Student: What is the target, and where is the site?

Tutor: It is a DUF6275 family protein from Veillonella caviae. The site centres on an exposed strand and the turn that follows it.

Student: The target sequence is MTNQAGLIAQVESIAKNVYISELGYAVTDVTPDNLYLVWFSKTLQNWKALVSGKNVGEYLEITHNGDKGETYIDVYLKRMNVVIKDGEDYASLEG

The starting minibinder is SEEELLEEAEELAEEMEEAFDEFFEERGGIIPVEIKEVKVDDGNIVIKVEGPGIEGLFMARPGQIDLREAQERFLDAFFELAEQLIAILLQ

Backbone model:
Amino acid sequence: MTNQAGLIAQVESIAKNVYISELGYAVTDVTPDNLYLVWFSKTLQNWKALVSGKNVGEYLEITHNGDKGETYIDVYLKRMNVVIKDGEDYASLEG
Amino acid sequence: SEEELLEEAEELAEEMEEAFDEFFEERGGIIPVEIKEVKVDDGNIVIKVEGPGIEGLFMARPGQIDLREAQERFLDAFFELAEQLIAILLQ
């Protein structure tokens, strides 16, 4: 669907600009191969999307209010991934 | 394996469908939302959601993001937009 593909391209462009201009990443860190759309939701002229990337430390949650012509970007820090298997407890995961 | 990813995608989709049923039933059931596609594409779990006046795409890659966190954030965003749509329809 051309509207969906156009939205995805718009989201990627916004994300690239935010990573470079606001978060200080090099252009080579935010190529299409390094960024990916995690999800989006769209109704009428409003949408939200989540973007991540393998060379960036932040998620970007992007909200577009088409009624007001405004776009908002919430920046979330990727903290850590911890794996705990059944039968283990947190005390055994020292480090 | 692709089979394990598809099983996980179907589990995520079932959970999403349950969340959709709960959310929309509480709000009069006026937007019939359904899951249109559940697949694995190039290592991505892809779940497409559609309803009258609303759509969503979940396209998360295991290992790049926590799938449960991604699902939770997706549902939060989808329901926020759904509430906006419902408010418009009830005016």
């Amino acid at each position: 669907m051309t509207n969906q593909a156009g939205l995805i391209a718009q989201v990627e462009s916004i994300a690239k600009n935010v990573y470079i201009s606001e978060l200080g990443y090099a252009v080579t860190d935010v190529t299409p191969d390094n960024l990916y759309l995690v999800w989006f939701s769209k109704t009428l002229q409003n949408w939200k999307a989540l973007v991540s990337g393998k060379n960036v430390g932040e998620y970007l949650e992007i909200t577009h209010n088409g009624d007001k012509g405004e776009t908002y970007i919430d920046v979330y820090l990727k903290r850590m991934n911890v794996v705990i298997k059944d039968g283990e407890d947190y005390a055994s995961l020292e480090g | 394996s692709e089979e394990e990813l598809l099983e996980e995608a179907e589990e995520l989709a079932e959970e999403m469908e349950e969340a959709f049923d709960e959310f929309f039933e509480e709000r009069g059931g006026i937007i019939p939302v359904e899951i249109k596609e559940v697949k694995v594409d190039d290592g991505n779990i892809v779940i497409k959601v559609e309803g009258p006046g609303i759509e969503g795409l979940f396209m998360a890659r295991p290992g790049q993001i926590d799938l449960r966190e991604a699902q939770e954030r997706f549902l939060d965003a989808f329901f926020e937009l759904a509430e906006q749509l419902i408010a418009i329809l009830l005016q």

How do they meet?

Tutor: A binder strand pairs with the target's, hydrogen-bonding to its Val38, Phe40 and Lys42, while the binder's second helix covers target Trp39 and Lys48. All structures and binding outcomes here are predictions, with no affinity measurements behind them.

Student: Would a mutant with Leu57Met, Phe58Arg, Gln64Met and Ile65Met beat the starting binder?

Tutor: Probably not; it is predicted to fall short. Met57 preserves the strand pairing, but Arg58 only grazes target Trp39, where phenylalanine packed, and loop residue Met64 loses the hydrogen bonds to target Tyr36. Either loss could matter.

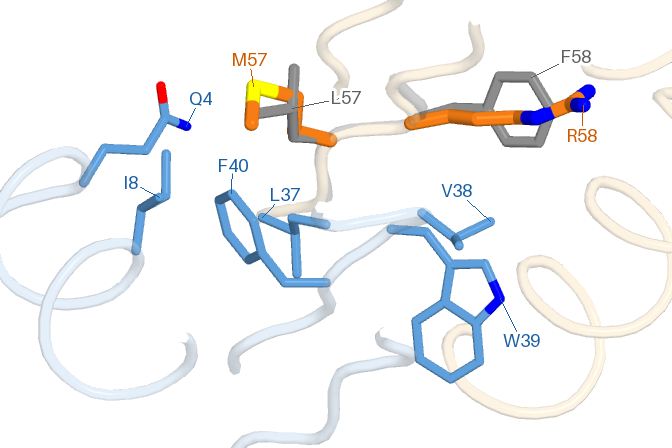
Leu57Met and Phe58Arg near target Trp39 and Phe40, with old side chains gray, new ones orange and target residues blue. Throughout, dashed lines are the polar contacts of just the one model drawn; the discussion ignores those that don't recur across predictions.

Student: What happens to affinity with Gly56Arg, Ala70Ile and Glu80Leu?

Tutor: Predicted affinity falls sharply, and no reliable complex emerges. Leucine cannot keep helix residue Glu80's salt bridge to target Lys48, and the other changes may crowd spots that held small residues.

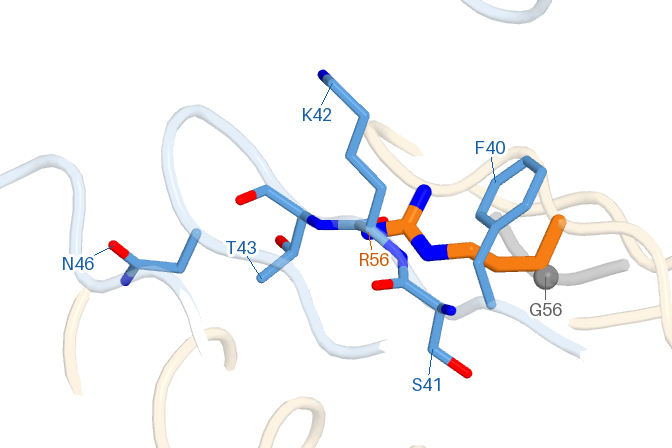
Gly56Arg, laid onto the earlier pose, near target Phe40 and Ser41.

Student: Following Gly53Asp alone, how does the binder compare?

Tutor: It is predicted to bind better and becomes the incumbent. This loop position keeps its backbone hydrogen bond to target Thr43 and now packs against target Leu44. That added contact plausibly helps, although binder Gln84 loses its bond to target Asn46.

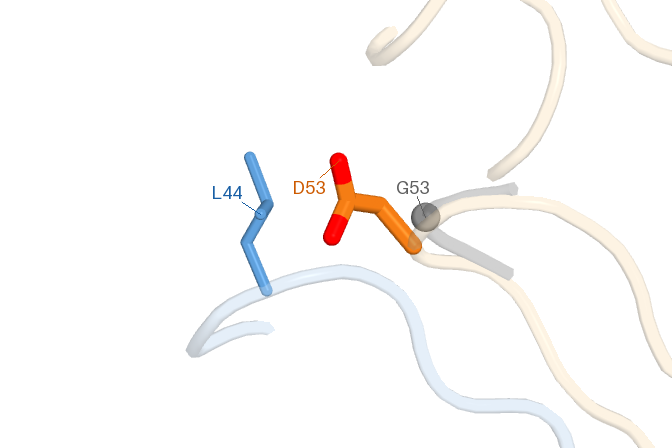
Gly53Asp beside target Leu44.

Student: How does a mutant with Leu57Met, Arg73Lys and Leu81Phe fare?

Tutor: Worse, by prediction. Met57 gains target Ile8, but in the helix Lys73 loses arginine's contact with target Tyr76. Phe81 trades target Lys42 for Lys48, which binder Ala77 stops touching, so the ring may disturb the helix's fit.

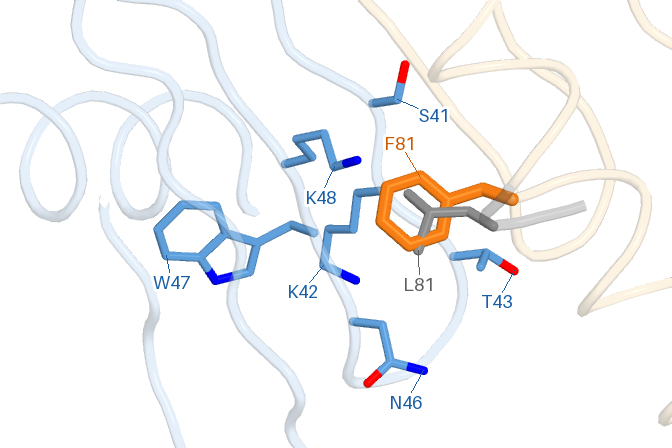
Leu81Phe among target Ser41, Thr43, Asn46, Trp47 and Lys48.

Student: Would Gly56Asn, Phe58Leu, Glu69Arg and Phe78Tyr together beat the incumbent?

Tutor: Probably not; they are predicted to fall far short, with no dependable pose. Leu58 removes an aromatic partner of target Trp39, and Asn56 adds polar bulk near target Ser41, but neither can be singled out.

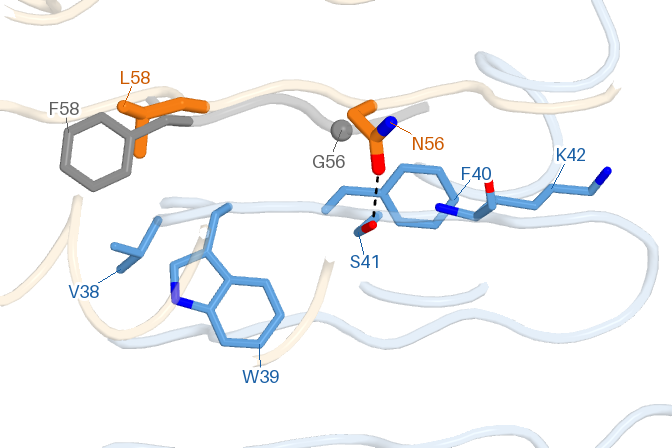
Gly56Asn and Phe58Leu near target Trp39, Phe40 and Ser41.

Student: What do Leu57Tyr, Gln64Gly and Leu85Ala do to affinity?

Tutor: Computed affinity drops steeply, leaving the docking uncertain. Gly64 has no side chain to lay against target Tyr36, and Ala85 shortens the helix residue that met target Leu44. Both ends of the interface may loosen.

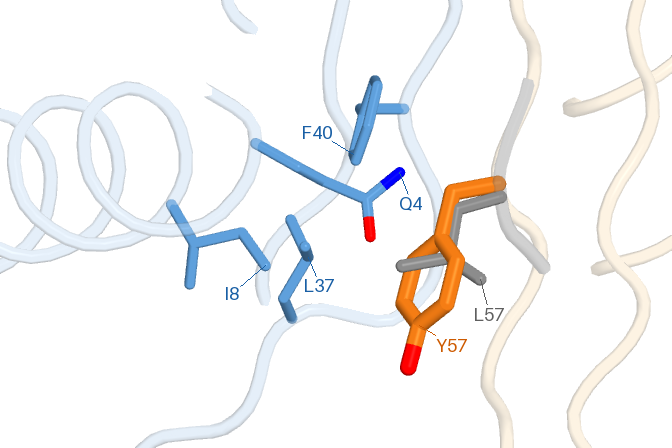
Leu57Tyr, laid onto the earlier pose, near target Ile8, Leu37 and Phe40.

Student: After Ala60Ser, Glu80Asp and Ile88Ser, how does binding compare?

Tutor: It is modelled as weaker. Ser60 still skims target Val38 and Asp80 keeps the salt bridge to target Lys48, but Ser88 loses a light touch on target Leu44. Binder Phe58 and Ala70 also lose contact with target Trp39, perhaps because the shorter acid shifts the helix.

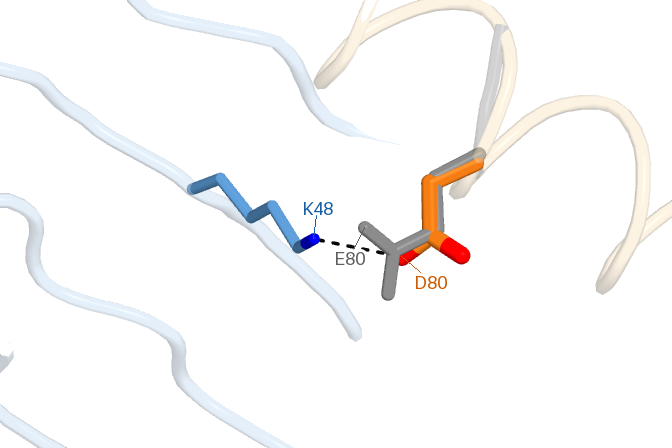
Glu80Asp facing target Lys48.

Student: How does the Gly56Ala, Ala60Pro and Gln64Glu mutant fare?

Tutor: Better in the predictions, so all three carry forward. Ala56 packs on target Ser41, which glycine only brushed. Glu64 bonds to target Tyr36 through its side chain instead of its backbone, and binder Arg61 joins it there. Pro60 hardly contacts the target but may stiffen the loop. These gains seem to outweigh losses such as binder Asp53's bond to target Thr43.

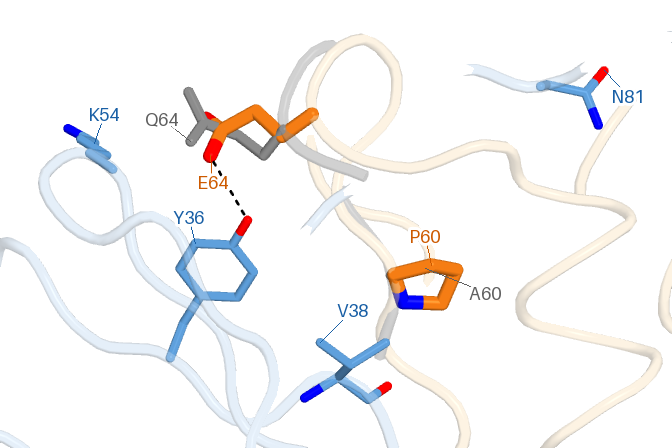
Gln64Glu and Ala60Pro near target Tyr36, Val38 and Lys54.

Student: Would Glu55His, Leu57Met and Phe78Leu improve on that?

Tutor: Probably not; they are predicted to be about even, so the incumbent stays. His55 and Met57 keep the backbone bonds to target Lys42 and Phe40, which need no particular side chain. Met57 adds packing without evident benefit, and position 78 only grazes target Ser41 either way.

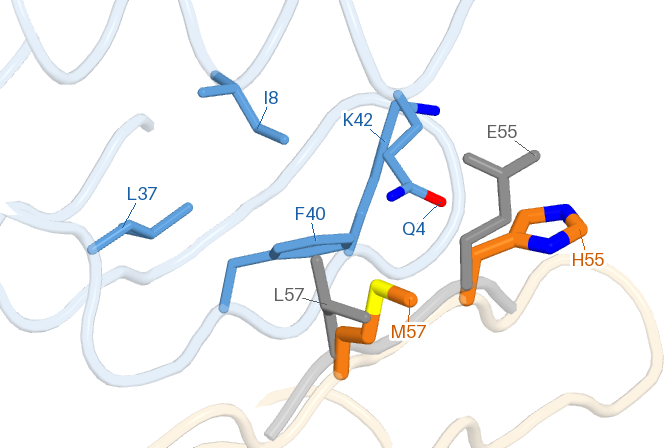
Leu57Met and Glu55His near target Gln4, Phe40 and Lys42.

Student: What happens to affinity with Arg61Lys?

Tutor: Predicted affinity holds steady, and Arg61 stays. Lysine also packs on target Tyr36 and avoids arginine's close approach to the like-charged target Lys54, suggesting that repulsion costs little.

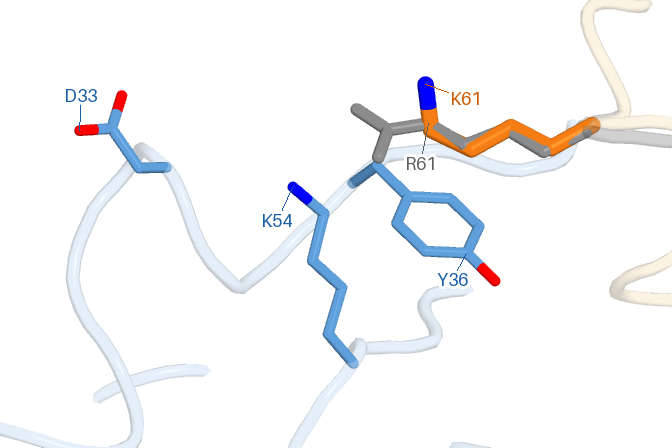
Arg61Lys near target Asp33, Tyr36 and Lys54.

Student: Following Asp53Val, Met59Lys, Pro60Ile and Phe74Thr, where does the binder stand?

Tutor: It is expected to bind far worse, with no convincing arrangement on the target. Lys59 brings charge to a hydrophobic contact with target Leu37, and Thr74 strips a ring from target Trp39. Both are plausible causes.

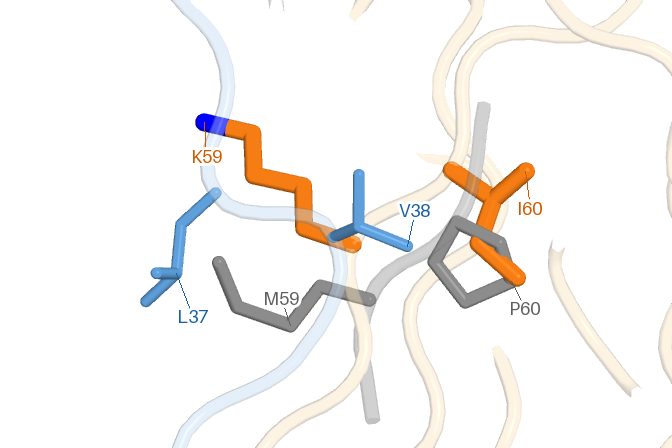
Met59Lys and Pro60Ile near target Leu37 and Val38.

Student: How does a mutant with Asp53Gly, Pro60Ala and Glu64Arg fare?

Tutor: It fares worse computationally. Gly53 keeps a backbone bond to target Leu44 but loses the packing, and Ala60 may relax the loop. Arg64 bonds to target Tyr36 by its backbone and replaces a negative charge with a positive one near target Lys54.

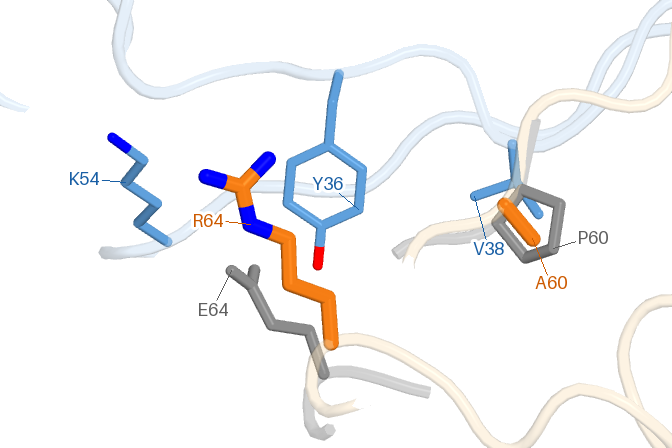
Glu64Arg and Pro60Ala near target Tyr36, Val38 and Lys54.

Student: Would Ala70Val, Arg73Gly and Phe78Lys outdo the incumbent?

Tutor: Probably not; predicted binding is far poorer, with no trustworthy pose. These positions touched the target only lightly, so contacts explain little. Glycine may destabilize the helix, and lysine may spoil its hydrophobic packing.

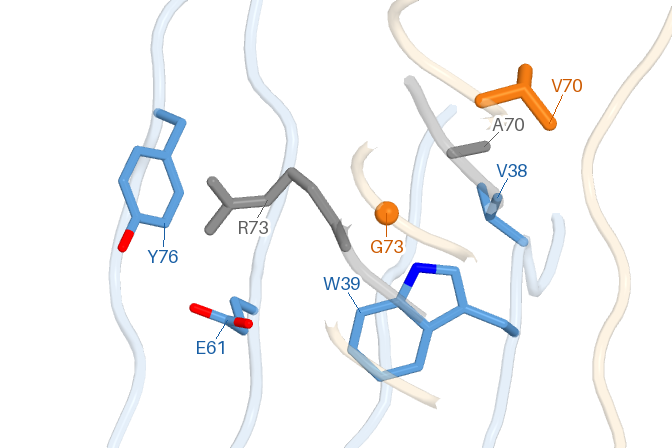
Arg73Gly and Ala70Val, laid onto the earlier pose, near target Val38, Trp39 and Tyr76.

Student: How does affinity respond to Leu57Glu, Asp66Glu, Phe74Ile and Gln84Leu?

Tutor: It plunges in the predictions, and no clear binding mode remains. Glu57 puts charge beside target Phe40, Ile74 removes an aromatic neighbour of target Trp39, and Leu84 cannot make glutamine's hydrogen bond to target Asn46. Their effects cannot be separated.

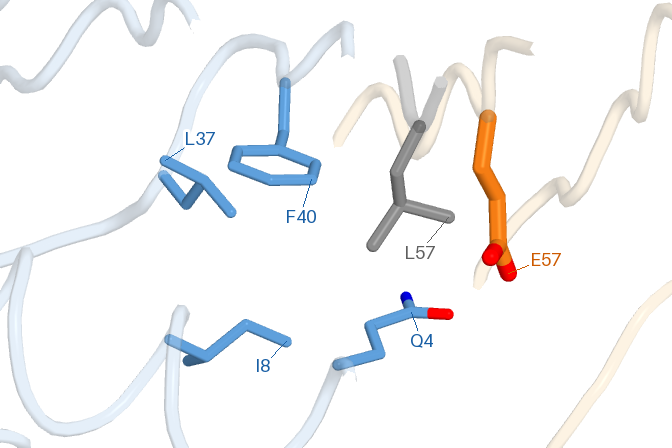
Leu57Glu near target Ile8, Leu37 and Phe40.

Student: After Lys36Arg, Met59Leu, Leu85Phe and Leu90Gln, how does the binder compare?

Tutor: It is predicted to bind better and takes over as incumbent. Phe85 extends leucine's contact with target Thr43 and Leu44 to Gln45 and Asn46, while binder Ile88 and Leu89 settle onto the same turn. Leu59 keeps methionine's contacts, and binder Arg36 and Gln90 make no lasting ones. Covering the turn is the likeliest explanation, though no mutant isolates it.

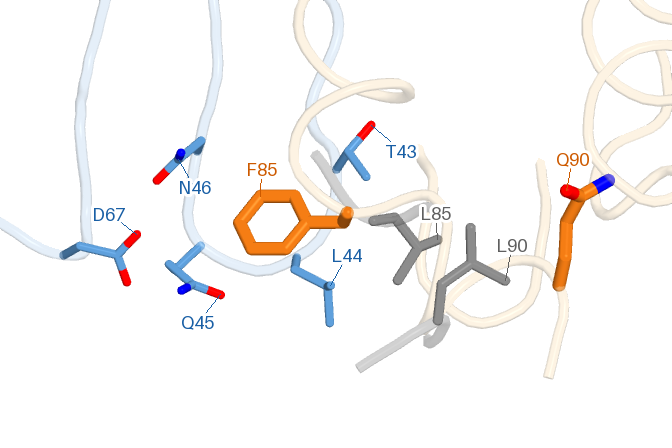
Leu85Phe and Leu90Gln, with target Thr43, Leu44, Gln45 and Asn46.

Student: How do Asp53Gly, Leu57Tyr, Leu59Asn and Glu64Pro fare together?

Tutor: Worse, by prediction. Tyr57 adds packing on target Ile8, Leu37 and Phe40, but Gly53 gives up packing on target Leu44, Asn59 on target Leu37, and Pro64 leaves target Tyr36 for Gly57. Binder Phe85 also covers less of the turn. The losses apparently dominate.

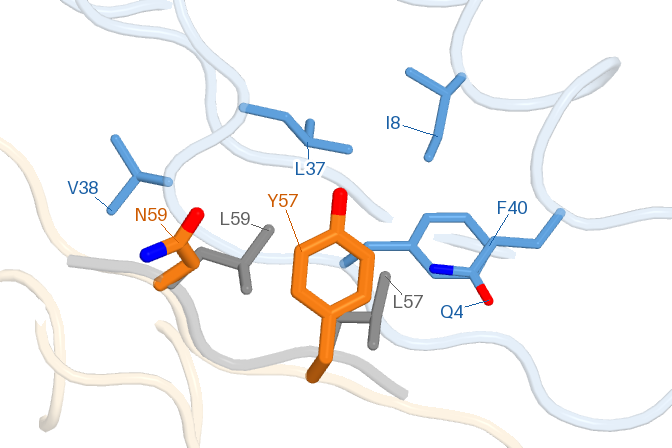
Leu57Tyr and Leu59Asn near target Ile8, Leu37, Val38 and Phe40.

Student: Which design is best overall?

Tutor: The one carrying Lys36Arg, Gly53Asp, Gly56Ala, Met59Leu, Ala60Pro, Gln64Glu, Leu85Phe and Leu90Gln. It is predicted to bind far better than the start, with a confidently modelled interface.

Its sequence is SEEELLEEAEELAEEMEEAFDEFFEERGGIIPVEIREVKVDDGNIVIKVEGPDIEALFLPRPGEIDLREAQERFLDAFFELAEQFIAILQQ

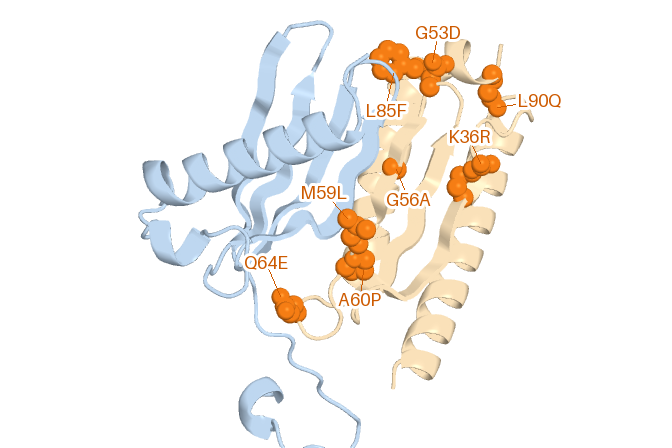
The final complex, with the target pale blue, the binder pale orange and side chains that differ from the start as orange spheres.

Student: What does this target want from a binder?

Tutor: The predictions favor backbone pairing from binder positions 55, 57 and 59 to target Lys42, Phe40 and Val38, with small Ala56 and hydrophobic side chains at 57 and 59. They favor aromatic Phe58 and Phe74 against target Trp39, Glu64 at target Tyr36, and Glu80 reaching target Lys48, with Leu81 packed alongside. Around the target's turn, they favor Asp53 against Leu44 and a broad hydrophobic ring at binder position 85.

They disfavor glycine at binder position 53 and, more tentatively because the changes came in groups, bulk at 56, charged or strongly polar residues at 57 and 59, positive charge at 64, and removing the rings that meet target Trp39.